The target is a DUF4397 domain-containing protein from Pedobacter agri: MKKFSLILLVIFIANLGCKKNGGGGLCACSPLESTPSLIVLKGNSGIDLLNPATPGFFDKNQIQLYSKDVNNNIKYINVYINTPFTFNSDNKISYYQLASYELISLAKNIDNNFYLKLGSDKIYQLNLEVKNGVIVKLLVNNIAAPQEYASPRSIYTIQVQ

The starting design is a 63-residue minibinder: SKEAMKRMVRRMRRRSRRIHRRFMNAQQGKNDEESRRLEELASEIQNALELIFYEMLELIDAL

Predicted complex (target, then binder):
Amino acid sequence: MKKFSLILLVIFIANLGCKKNGGGGLCACSPLESTPSLIVLKGNSGIDLLNPATPGFFDKNQIQLYSKDVNNNIKYINVYINTPFTFNSDNKISYYQLASYELISLAKNIDNNFYLKLGSDKIYQLNLEVKNGVIVKLLVNNIAAPQEYASPRSIYTIQVQ
Amino acid sequence: SKEAMKRMVRRMRRRSRRIHRRFMNAQQGKNDEESRRLEELASEIQNALELIFYEMLELIDAL
Repeated sequence: MKKFSLILLVIFIANLGCKKNGGGGLCACSPLESTPSLIVLKGNSGIDLLNPATPGFFDKNQIQLYSKDVNNNIKYINVYINTPFTFNSDNKISYYQLASYELISLAKNIDNNFYLKLGSDKIYQLNLEVKNGVIVKLLVNNIAAPQEYASPRSIYTIQVQ
Repeated sequence: SKEAMKRMVRRMRRRSRRIHRRFMNAQQGKNDEESRRLEELASEIQNALELIFYEMLELIDAL
């Protein structure tokens, strides 16, 4: 019964996707399947710094993701916090994730600098390589970030000091 | 055909992600408790849809 309702909802959503008025730009849909970039923030001993139960966690209003244009003007990038989830019975992520849909489309090559500010004074330089709409490499202050969850999602870890 | 069914599932998946992105972008800058609850709910819904799409693609491959 509930499975049937979900299938009908998915079919209904598929019929709503044809919108013609906003479809002028070929760059509006950069990846074929738009996936968010996902980043886990770990503290000492692997503590989850996005989990509200963690002492000293970073709330959404303490997190800024941005780039700088050629004139050094700050360009803020939308970011949200994604909840822990199970992808299937053998795959789950127990960490909250910092997520952004726009980051993948904005990264032209590994030399594009992005900045993640945590709280009042922690700023990390991010550089990423994207292939086929997926992040295949993330550098944090020019050091390769470990991949927290390889397949089917690209989830990377920032170790916060 | 299998290929046609897979293309339909992938299109639905792309559309669901687009809707989720538009919703999360509309929540940007809101910091109240209701907005945080809605963001959590939207994320849970999208996670469930991703599992459904994954299972549909696996079933199609098994044909």

The binder lays two helices across the target's strands and loops. Its first helix meets target E33, T35, N78, Y80, Y101 and E102, while its second meets K60 and the stretch from N82 to N88. All structures and binding effects here are computed by a model, with none measured in a laboratory. Each mutant is compared with the parent, the best design up to that point, and mutations always refer to the binder.

Could you tell me whether M12Y+Y54L gains or loses predicted affinity? It loses a great deal. In the parent, binder M12 rests against target A14 and binder Y54 grazes target N88. The mutant cannot be placed with confidence, and the two mutations cannot be judged separately.

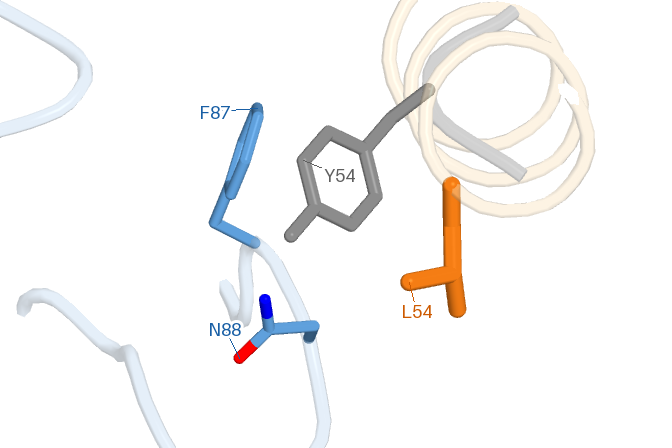
Y54L is overlaid on the parent's pose near target F87 and N88, with the old side chain gray, the new one orange and target residues blue. The close-ups each come from a single predicted structure, whose polar contacts are dashed; some don't hold up in repeat predictions, and the text doesn't count them.

How is modelled binding affected by Q28A? Very negatively. Q28, in the binder's connecting loop, lies against target N78, and with alanine no reliable pose emerges. A methyl group has neither the reach nor the hydrogen bonding of glutamine, which may matter beside this polar patch.

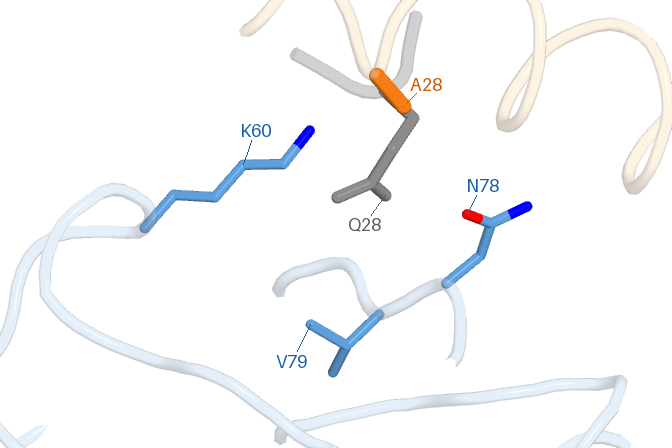
Q28A is overlaid on the parent's pose near target K60, N78 and V79.

Is H20I+L51A+Y54G predicted to be beneficial, detrimental or neutral? Strongly detrimental. Binder H20 sits against target Y80 and Y101 and hydrogen bonds to the latter, which isoleucine's side chain cannot do. The other mutations trim binder L51, beside target T86 and F87, and Y54, beside N88. The pose becomes uncertain, and any of the three could contribute.

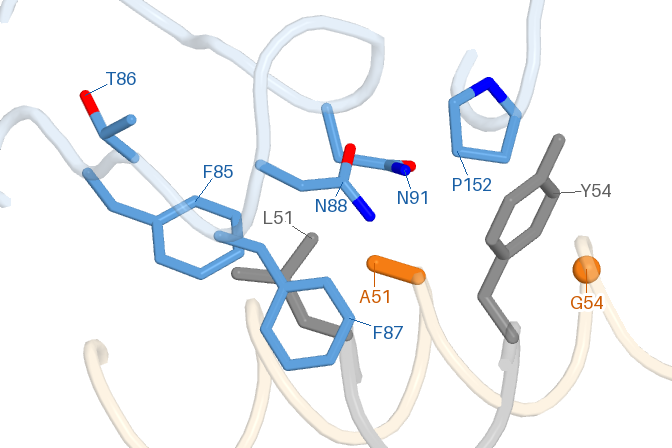
L51A and Y54G are shown with target F85, T86, F87 and N88.

Does K30M+N47F gain or lose computed affinity? It loses heavily. Binder loop residue K30 only brushes target K60, while N47, on the second helix, lies against target F85. An aromatic ring might seem a good neighbor for F85, yet the model finds no dependable placement. Crowding is possible, though K30M could also be responsible.

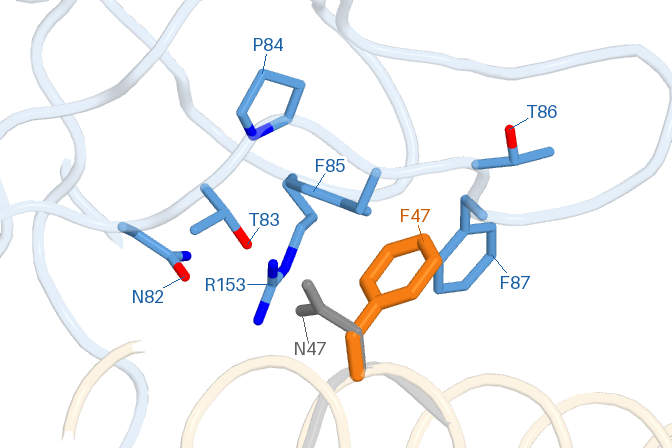
N47F is overlaid on the parent's pose beside target N82 through F87.

What does M12L do to predicted binding? It weakens it sharply. Methionine on the binder's first helix touches target A14, and the leucine mutant has no trustworthy pose. That one contact does not explain so large an effect from a conservative swap.

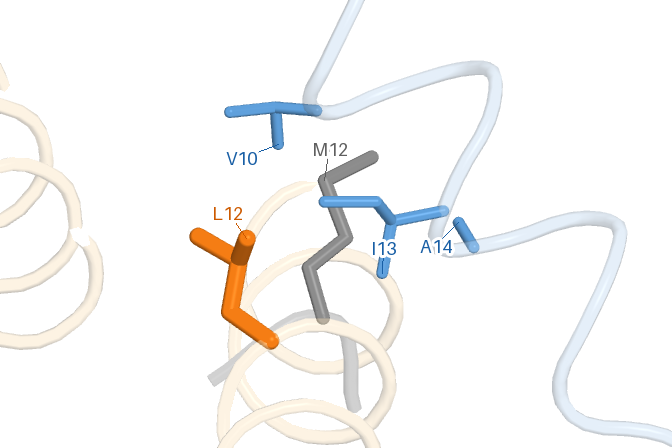
M12L is overlaid on the parent's pose near target V10, I13 and A14.

Which label fits Q27R+F53M in the model: beneficial, detrimental or neutral? Beneficial, and this mutant becomes the parent. Binder position 27, at the end of the first helix, only skims target K60 with either residue, and position 53 has no steady target partner before or after. Binder Y54 now settles against target N88, so the benefit may be indirect, and neither mutation can claim it alone.

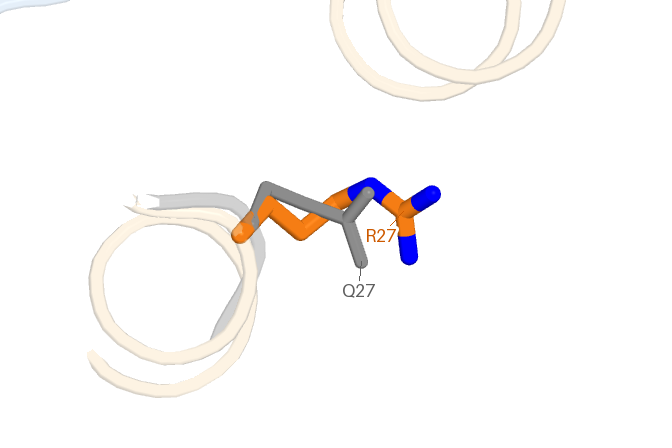
Q27R is shown with the old binder overlaid on the new pose and no target residue close enough to draw.

Would you say R13K+R14N+S43A gains or loses predicted affinity? Neither, so the parent stays. Binder position 13 gives up its salt bridge with target E33, and position 43 goes from firm contact with target N82 to a light touch on I81 through T83. Meanwhile binder N14 keeps contact with E33, hydrogen bonds to its backbone and reaches L32, and binder R17 gains a hydrogen bond to target T35. The gains and losses plausibly cancel.

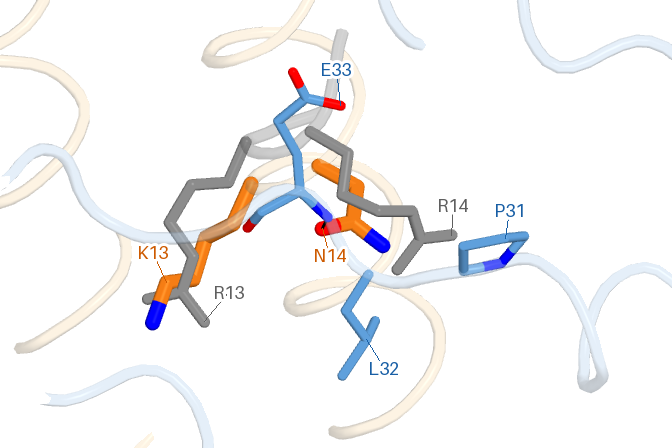
R13K and R14N are shown with target P31, L32 and E33.

How does modelled binding respond to R17L+R21L? Negatively. Binder position 17 moves from target E33 and T35 to L32, S34 and T35, while position 21 stays against Y101. The pose shifts, and although binder R13 and S43 find new hydrogen bonds, H20 and N25 lose theirs to target Y101 and E102. Leucine preserves some contact but probably cannot replace arginine's charge and hydrogen bonding on this polar, acidic surface.

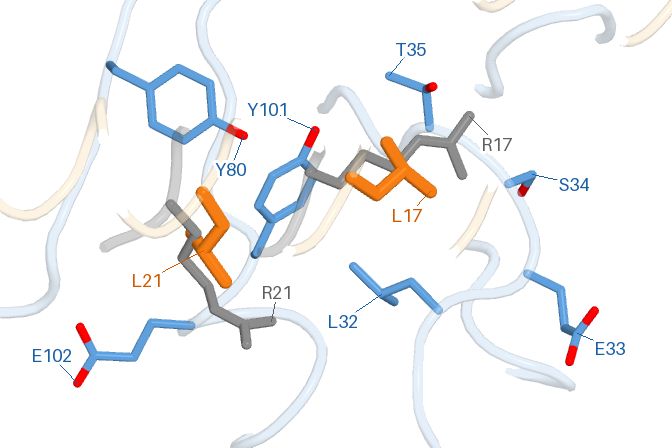
R17L and R21L are shown with target L32 through T35, Y80, Y101 and E102.

Is E44K expected to help, hurt or make no difference? It helps, and is carried into the new parent. Both glutamate and lysine lie against target T83 from the binder's second helix. Elsewhere, binder N25 closes on target N78 and Q28 hydrogen bonds to the backbone of V79, while M12 leaves target A14. Lysine gains no salt bridge with the target, so the charge reversal may work by adjusting how the binder sits.

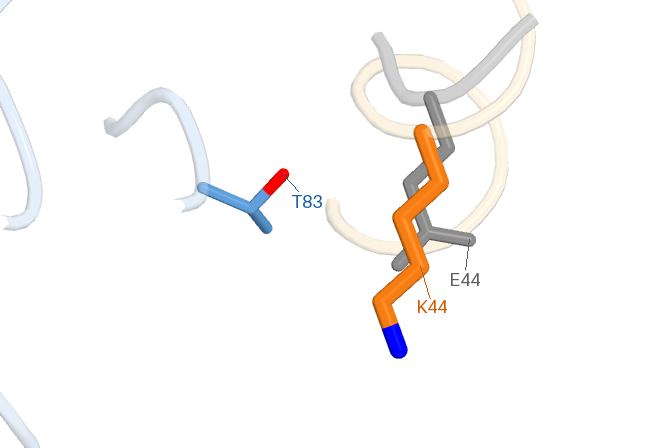
E44K is shown beside target T83.

Does L51A raise or lower predicted affinity? Neither, and the parent is kept. Binder L51 touches target T86, whereas alanine touches F87, and the first helix trades a few contacts around E33 and T35. A large hydrophobic side chain appears unnecessary here.

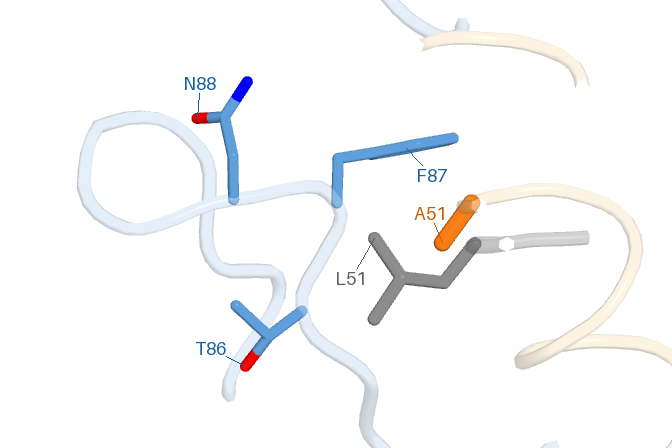
L51A is shown with target T86, F87 and N88.

How is computed binding affected by Y54L alone? Very negatively. Binder Y54 lies against target N88, while leucine meets F87 instead and the pose shifts. Despite some new contacts, distant ones are lost, including binder R14 with target E33 and binder N25 with target N78. The long, flat tyrosine may hold the binder in register in a way a branched aliphatic side chain cannot.

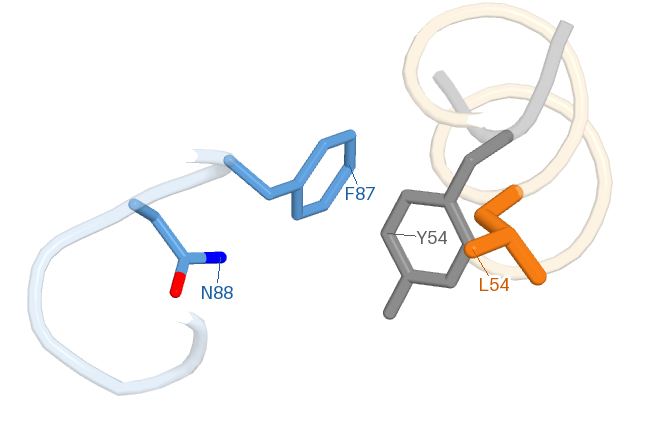
Y54L is shown with target F87 and N88.

What label does the prediction give R17E? Detrimental. Binder R17 hydrogen bonds to the backbone of target E33 and lies along E33, T35 and Y101. Glutamate makes only a hydrogen bond to S34, and as the pose shifts, the binder loses contacts with target N78 and T86. A shorter side chain with the same charge as E33 is probably a poor match.

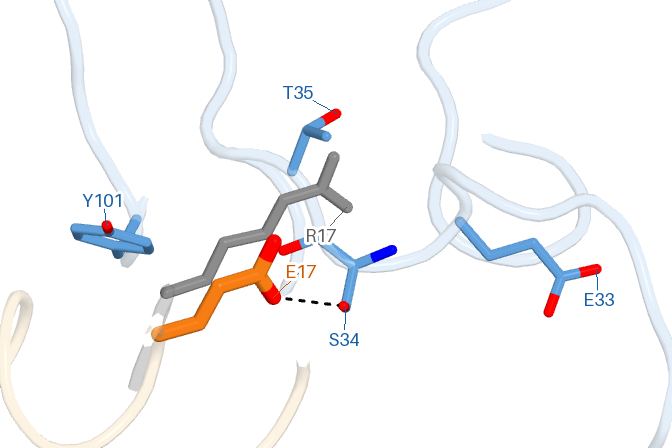
R17E is shown with target E33, S34, T35 and Y101.

Can you tell me whether E39R+E40P+E50M gains or loses modelled affinity? It loses badly. On the binder's second helix, E39 forms a salt bridge with target K60, E40 rests on T83 and E50 just reaches R153. The mutant has no reliable pose. Arginine could repel K60 and proline could disrupt the helix, but the causes are not separated.

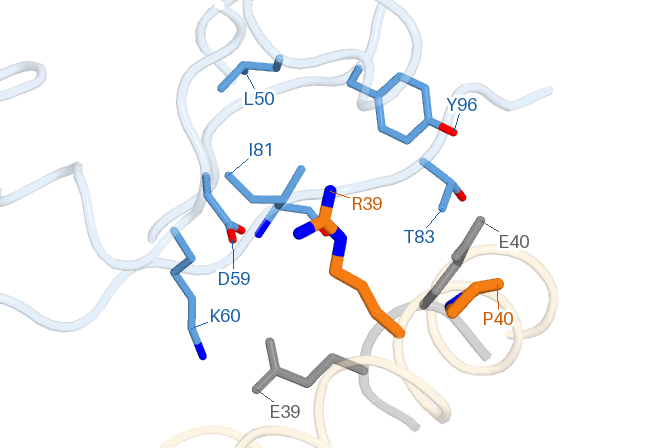
E39R and E40P are overlaid on the parent's pose near target D59, K60, I81 and T83.

What happens to predicted binding with G29H+L51N+M53F? It improves, and this mutant becomes the parent. Binder positions 29 and 53 have no steady target contact before or after, and M53F restores the starting residue. Position 51 trades its contact with target T86 for one with F87 and a hydrogen bond to the backbone of N88. An amide suits an exposed loop backbone, though this mutant does not isolate its effect.

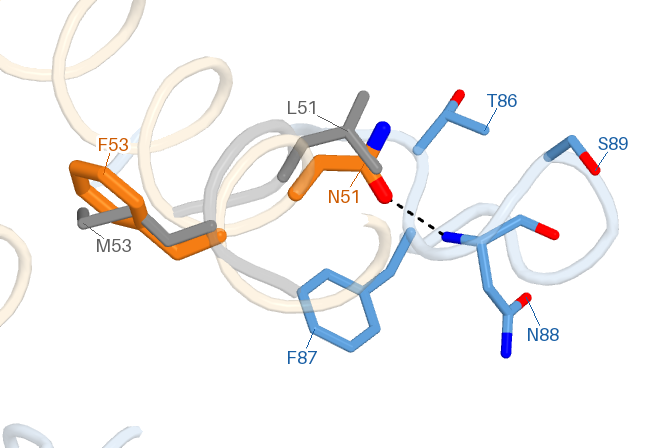
L51N and M53F are shown with target T86, F87, N88 and S89.

Is R14E+E40F beneficial, detrimental or neutral in the model? Strongly detrimental. Binder R14 lies against target E33, which glutamate scarcely reaches and may repel. Binder F40 keeps the contact with target T83 and adds P52 and I81, but binder H20 loses its close fit against Y101 and Y54 leaves F87. The extra local contact comes with losses elsewhere, and either mutation could be the cause.

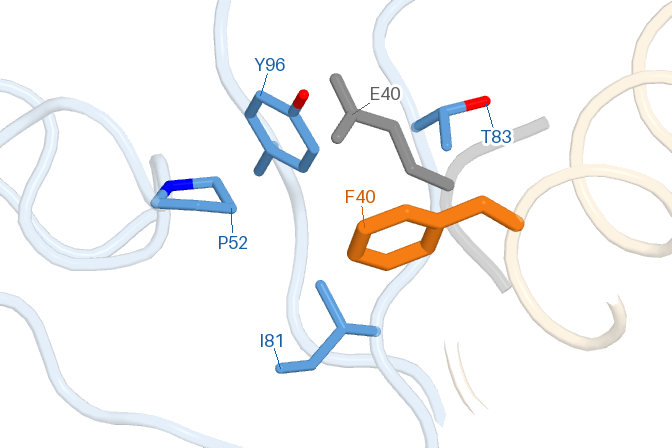
E40F is shown with target P52, I81, T83 and Y96.

Does N51L gain or lose predicted affinity? It loses a great deal. Binder N51 touches target F87 and hydrogen bonds to the N88 backbone, and with leucine the pose is uncertain. This isolates asparagine's value in the current parent, probably through that bond. Earlier parents tolerated leucine, so the effect seems to depend on the accompanying residues at 29 or 53.

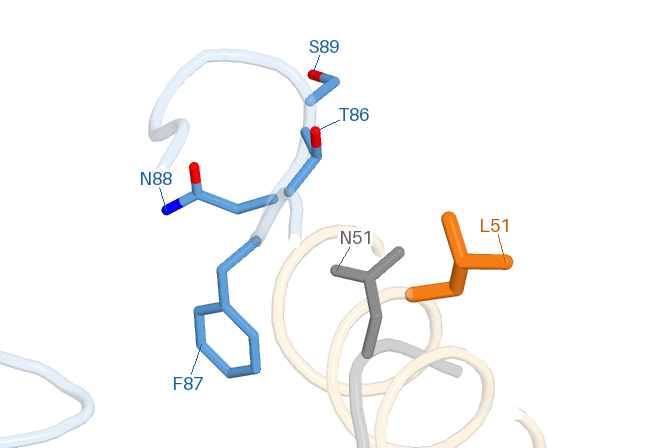
N51L is overlaid on the parent's pose near target T86, F87, N88 and S89.

How is modelled binding affected by N47Q+E55Y? Very negatively. Binder N47 hydrogen bonds to target N82 and to both the side chain and backbone of T83, while resting on F85. Binder E55 only grazes target N88 and S89. The mutant cannot be placed confidently. Glutamine's extra carbon may misalign the amide, although the bulky Y55 could also interfere.

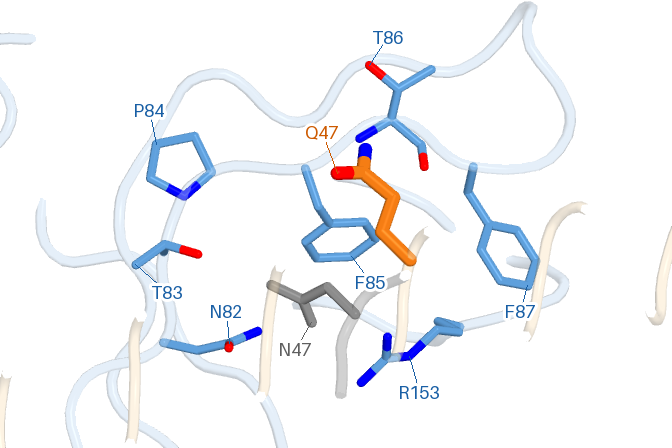
N47Q is overlaid on the parent's pose beside target N82 through F87.

Which label suits the prediction for R17E+R21A? Strongly detrimental. Binder R17 hydrogen bonds to target T35 and the E33 backbone, and R21 forms a salt bridge with E33. In a shifted pose, binder E17 instead touches target P36 and bonds to Y101, while A21 meets Y80. Binder H20 and N25 lose their hydrogen bonds to target Y101 and N78. Removing both positive charges probably unmoors the first helix from E33.

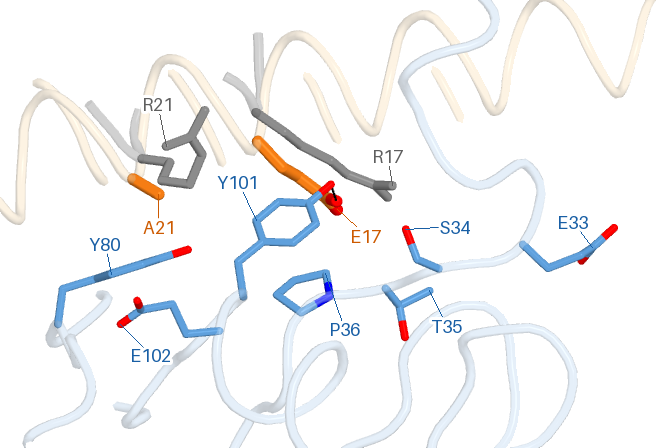
R17E and R21A are shown with target E33 through P36, Y80, Y101 and E102.

Does R14L+Y54I gain or lose computed affinity? It loses. Binder position 14 leaves target E33 and only brushes S34. Binder Y54 spans target F87, N88 and P152, whereas isoleucine reaches just P152. Binder S43 gains hydrogen bonds to target N82 and T83, but N51 loses its bond to the N88 backbone. As with Y54L, losing the ring may be costly, though R14L could contribute.

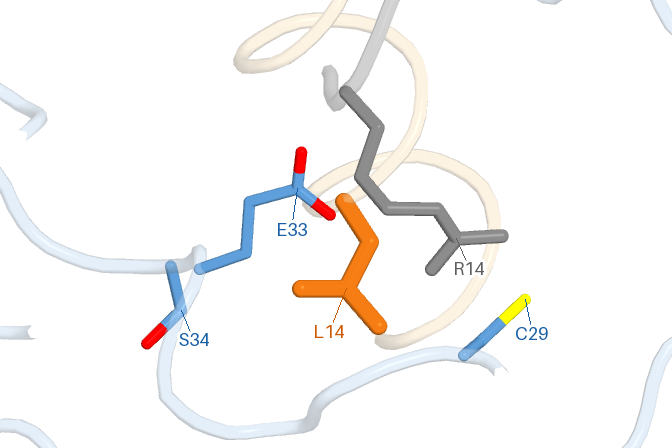
R14L is shown with target C29, E33 and S34.

The best design overall carries Q27R+G29H+E44K+L51N and is predicted to bind far better than the start, with a confidently modelled interface: SKEAMKRMVRRMRRRSRRIHRRFMNARQHKNDEESRRLEELASKIQNALENIFYEMLELIDAL

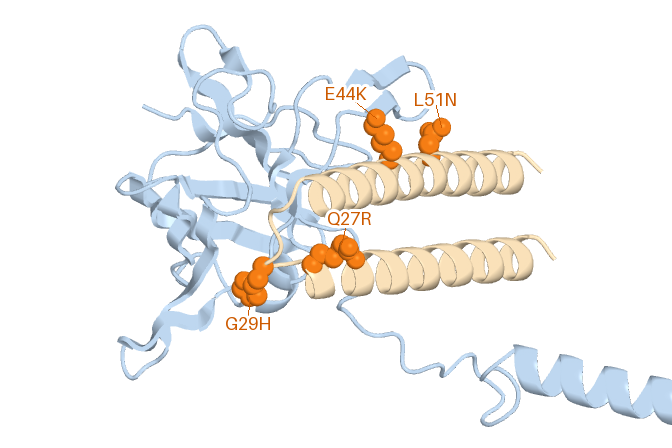
The final complex is shown with the target pale blue, the binder pale orange and side chains that differ from the start as orange spheres.

The predictions favor a largely polar binder face. On the first helix, they favor arginines around target E33, most clearly at 17, supported by those at 14 and 21. Binder H20 and M24 cover target Y80, with H20 also bonding to Y101, while the amides of N25 and Q28 engage target N78, V79 and E102.

On the second helix, the favored design pairs E39 with target K60 and places K44 against T83. It uses short amides at 47 and 51 to bond to target N82, T83 and the N88 backbone, and tyrosine at 54 to span F87, N88 and P152. Support is most direct for R17, Q28, K44, N51 and Y54, each tested by a single mutation.

The predictions argue against acidic residues facing target E33, shortening Q28 to alanine, aliphatic replacements for Y54, and leucine at 51 in the final background. Both mutants that changed M12 and both that changed N47 also fared badly, so those positions call for caution.